The binder covers a stretch of β-strands and adjoining loops on the PH domain-containing protein DDB_G0287875 from Dictyostelium discoideum. This surface mixes arginines and lysines with tyrosines, a proline and a few acidic side chains. The binder is a nanobody (VHH) of 119 residues. Every structure and every effect on binding described here is computed rather than measured.

Target sequence: SKGKSGWLLRKRPGRYDKLYSVSKADKYLRLYENEDTDNDPLYELSLENSIIELKQDLHLQLTLGNSERYIFTHESESEIVSWAQELQATMN

Starting nanobody: AVQLQASGGGFVQPGGSLRLSCAASGFNFSSYQMGWFRQAPGKEREFVSFKDSSGHDIDYADSVKGRFTISRDNSKNTVYLQMNSLRAEDTATYYCARWEWRDDAFDIWGQGTQVTVSS

Residues are numbered sequentially along each chain, not by an antibody scheme. At the start, the binder's CDR1 lies against target S67 and R69. CDR2 sets aspartates opposite target R10, R12 and R15, while CDR3 reaches from target K11–G14 across to H59, Q61 and I71. Each variant changes the binder and is compared with the parent sequence, meaning the best design up to that point.

If S31Y goes ahead, the parent sequence is expected to be matched as a binder. The serine, in CDR1, hydrogen-bonds to the backbone of target S67 and rests against target R69. Tyrosine gives up the S67 bond, stays against R69 and hydrogen-bonds to target Q61 and R69. This looks like an even trade of polar contacts, and S31 stays.

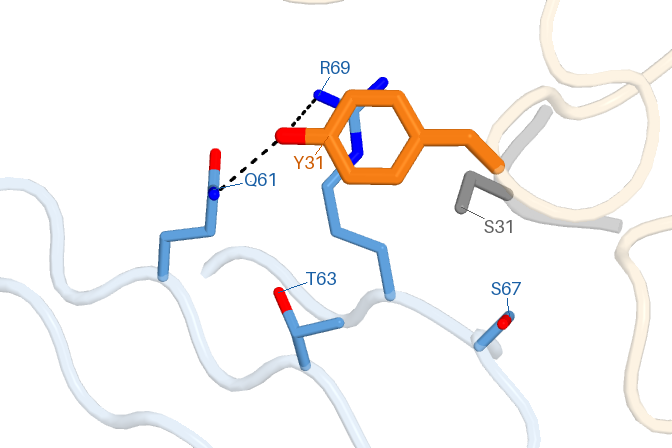
S31Y beside target Q61, S67 and R69, with the old side chain in gray, the new one in orange and target residues in blue. Only one of the repeated predictions is pictured each time, with dashes for its possible hydrogen bonds; the text counts only contacts that most of the models share.

With K51I in place, the binder is predicted to outbind the parent sequence by a wide margin. Neither side chain at this CDR2 position keeps a contact with the target, and the small shifts around binder S31 and D57 do not explain so large a gain. One possibility is that isoleucine packs better within the nanobody and steadies CDR2. K51I is carried forward.

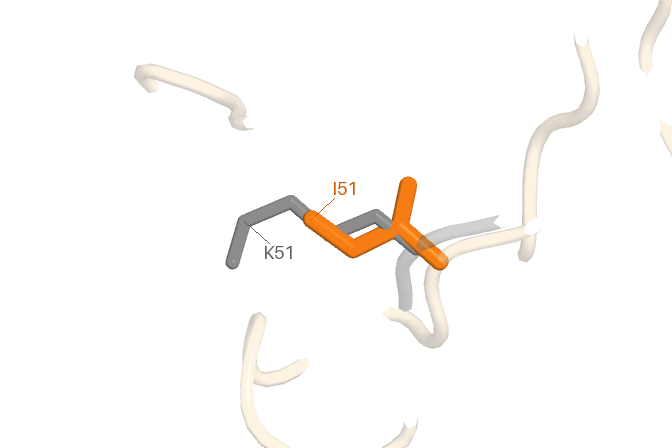
K51I in the binder, with no target residue near enough to be drawn.

The S30Y, D57Q and W99H variant's affinity is estimated to be far lower than that of the parent sequence. In the parent, binder S30 rests on target S67, binder D57 forms a salt bridge with target R12 while sitting near the like-charged target D17, and binder W99 lies across target K11, R12 and P13. The variant cannot be placed reliably on the target. Losing a negative charge and shrinking a broad ring could both hurt, but no single change can be blamed, and none is kept.

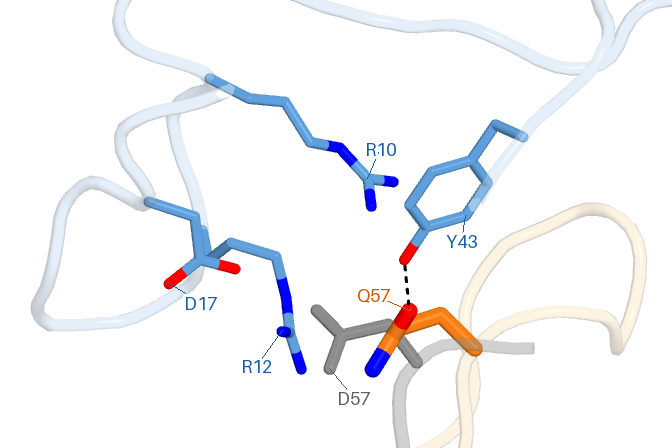
D57Q with target R10, R12, D17 and Y43.

If F106Y goes ahead, the parent sequence is expected to remain by far the better binder. F106, in CDR3, only grazes target P13, yet with tyrosine there the binding mode becomes uncertain. So slight a contact does not account for the loss. The ring may occupy a snug, nonpolar space that supports CDR3 and has no room for a hydroxyl. F106 stays.

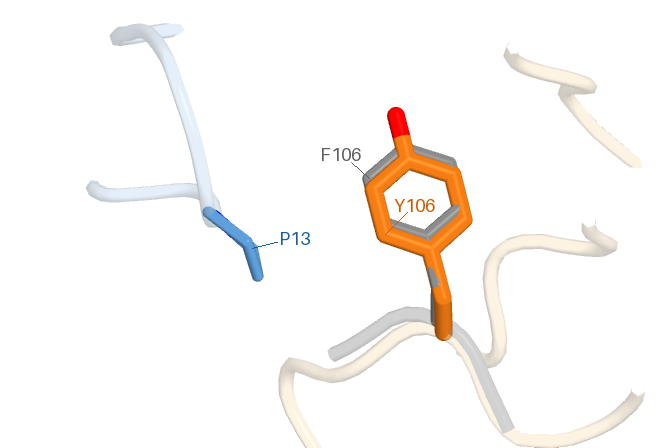
F106Y near target P13, with the old binder laid onto the new pose.

With D104N in place, the binder is predicted to fall far short of the parent sequence. D104, in CDR3, lies against target K11, forms a salt bridge with it and hydrogen-bonds to the backbone of target G14. Asparagine is almost the same size but neutral, and it yields no dependable model of the complex. This suggests that the negative charge itself matters, and the aspartate is retained.

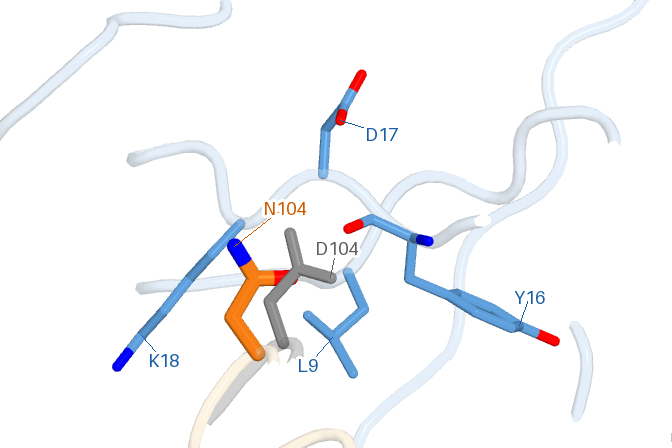
D104N with target L9, Y16, D17 and K18, the old binder superimposed on the new pose.

The affinity of the variant combining D52F, W99H and D104Q is estimated to be far below the parent's. Binder D52 normally pairs with target R10 and hydrogen-bonds to target Y43. The variant removes that carboxylate and the one facing target K11, and it also shrinks the ring over target K11–P13. No clear docking arrangement emerges. Lost charge pairing is a plausible cause, though the changes cannot be separated, and all are dropped.

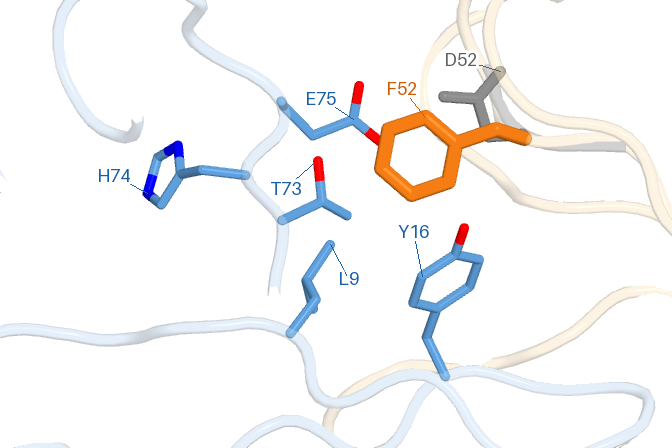
D52F with target L9, Y16, T73, H74 and E75, the old binder laid onto the new pose.

If F106K goes ahead, the parent sequence is predicted to be much the better binder. A flexible, charged side chain replaces the ring at the edge of target P13, and the nanobody's position on the target becomes unclear. Lysine probably suits neither the nonpolar packing around this CDR3 position nor the basic target surface nearby. The parent sequence is unchanged.

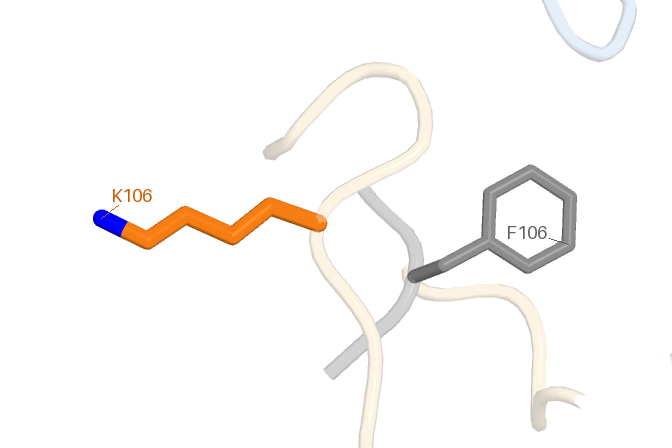
F106K with the old binder overlaid on the new pose and no target residue close enough to be drawn.

With N28T, H56R and W99Y in place, the modelled binder appears to outbind the parent sequence. Threonine at binder position 28 skims target S67 as asparagine does, and arginine at 56 takes over the histidine's packing against target Y43. Binder Y99 still covers target R12 and P13 but no longer reaches K11, while binder F106 now sits properly against P13. The smaller ring at 99 may let CDR3 settle around the proline, although the gain cannot be assigned to any one change. All three are carried forward.

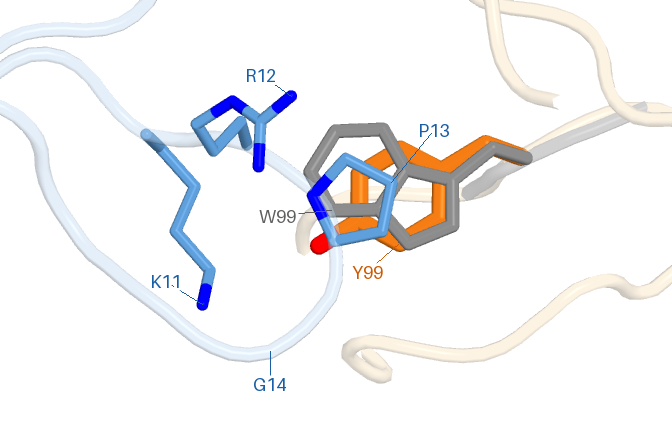
W99Y with target K11, R12, P13 and G14.

The F50Y variant's affinity is estimated to be close to that of the parent sequence. Either ring at this CDR2 position lies against target R12 and P13. Elsewhere, binder R56 gains a hydrogen bond to the backbone of target L42, and binder D59 loses its salt bridge with target R15. The added hydroxyl seems to bring no net benefit, so the change is not adopted.

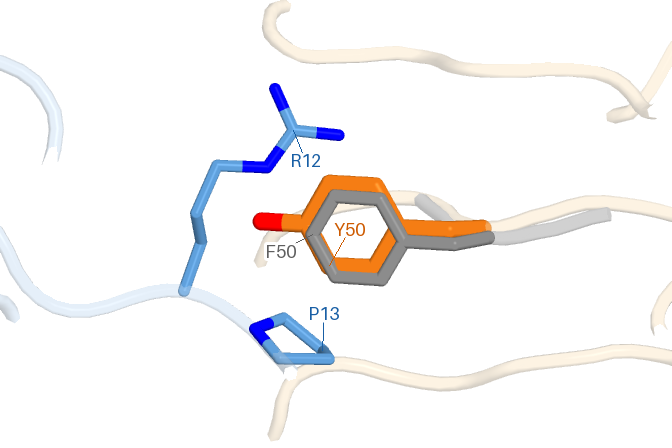
F50Y with target R12 and P13.

If S53H goes ahead, the parent sequence is expected to be the better binder. S53, in CDR2, touches target E68 and hydrogen-bonds to the backbone of target R69. Histidine keeps both contacts and adds packing against target R69 and Y70, and binder S30 and R56 gain hydrogen bonds. However, binder D52 no longer lies against target R10, and binder W101 loses its hydrogen bond to target Q61. The extra bulk may shift the nanobody away from more valuable contacts. S53 stays.

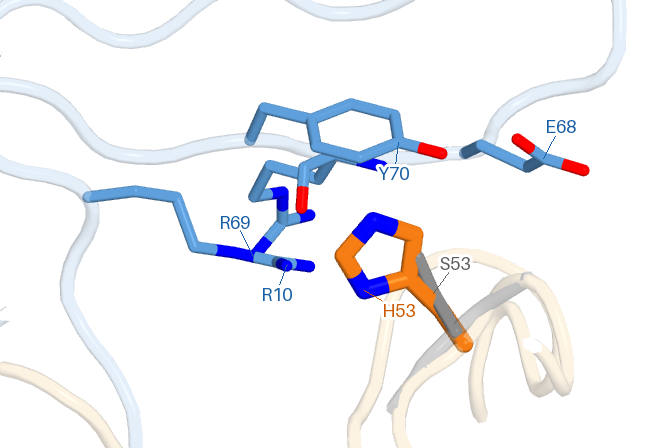
S53H with target R10, E68, R69 and Y70.

With F50D in place, the binder is predicted to outbind the parent sequence. The phenylalanine's packing against target R12 and P13 gives way to a salt bridge with R12. Other binder residues also close in on that arginine: Q33 and the backbone of D57 hydrogen-bond to it, and D52 rests against it. Target R12 seems better served here by a complementary charge than by either aromatic ring. F50D is carried forward.

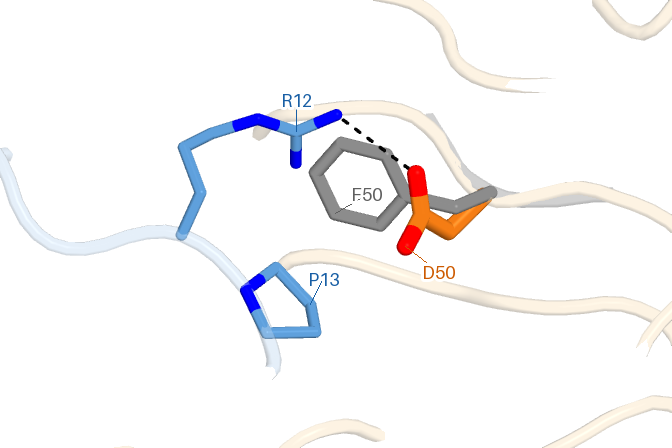
F50D with target R12 and P13.

The S54K, D59Q and D104K variant's affinity is estimated to be far lower than the parent's. Binder S54 only brushes target Y43, E68 and Y70, but binder D59 pairs with target R12 and R15, and binder D104 holds target K11 and G14. With both acids gone and two lysines added, the complex has no trustworthy geometry. Repulsion from the basic surface is a likely reason, though each change's share is unknown. None is kept.

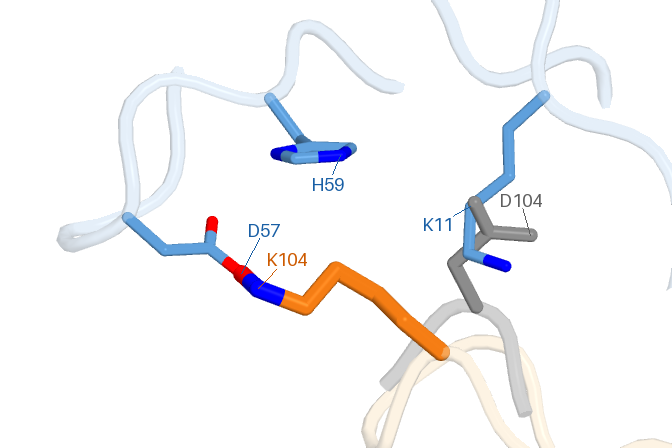
D104K with target K11, D57 and H59, the old binder superimposed on the new pose.

If F106M goes ahead, the parent sequence is predicted to remain the better binder. The phenylalanine now lies against target P13, whereas methionine makes no lasting target contact. CDR1 picks up contacts with target N66 and R69, but binder D52 stops packing against target R12, and binder W101 loses touch with target K55 and Q61. A flexible nonpolar chain may only partly replace the support of the flat ring. F106 stays.

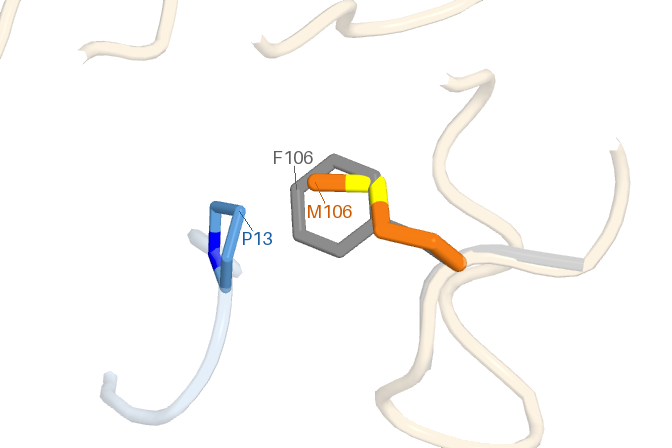
F106M with target P13.

With Y99F in place, the modelled binder appears to match the parent sequence. Phenylalanine keeps the CDR3 packing over target R12 and P13 and extends it to K11. Among other shifts, binder R56 gains a hydrogen bond to target Y70, while binder W101 loses its bond to target Q61. The hydroxyl at position 99 therefore seems dispensable, but removing it brings no clear gain, and Y99 remains.

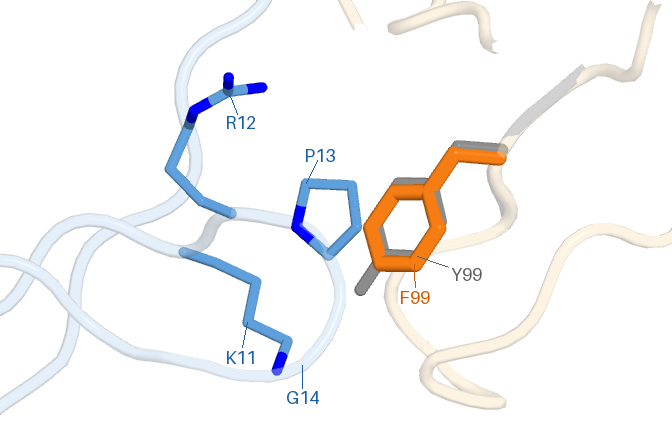
Y99F with target K11, R12, P13 and G14.

The best design overall carries N28T, F50D, K51I, H56R and W99Y. Its interface is modelled with confidence, and it is predicted to bind far better than the starting nanobody.

Final sequence: AVQLQASGGGFVQPGGSLRLSCAASGFTFSSYQMGWFRQAPGKEREFVSDIDSSGRDIDYADSVKGRFTISRDNSKNTVYLQMNSLRAEDTATYYCARYEWRDDAFDIWGQGTQVTVSS

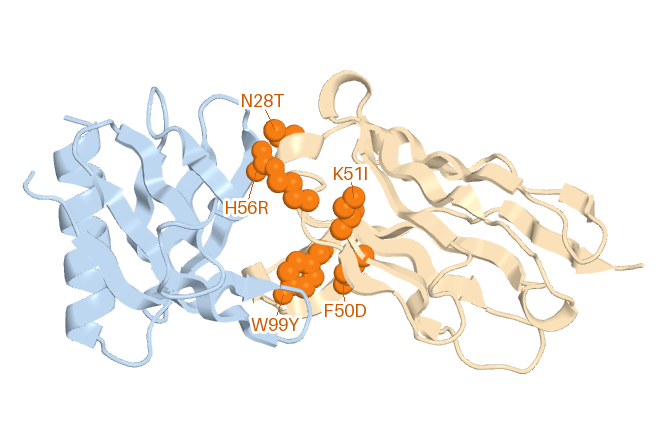
The whole final complex, with the target in pale blue, the binder in pale orange and the side chains that differ from the start as orange spheres.

Against this target, the predictions favor an acidic face opposite the basic patch. Binder D50, D52, D57 and D59 surround target R10, R12 and R15, and binder D104 engages target K11 and G14. Single changes support the value of the charge at 50 and 104, while the other aspartates are altered only in combinations. Around target P13, the predictions favor tyrosine or phenylalanine at binder position 99 and phenylalanine at 106. They also favor a small serine at 53 and isoleucine over lysine at 51, even though that residue has no steady target contact. Binder S31, against target S67 and R69, and binder W101, across target K55, H59, Q61 and I71, hold the other side of the site, though W101 is never varied.

The changes to avoid are those that neutralize or reverse the acidic face, add histidine's bulk at 53, or put a hydroxyl, a positive charge or a flexible chain at 106.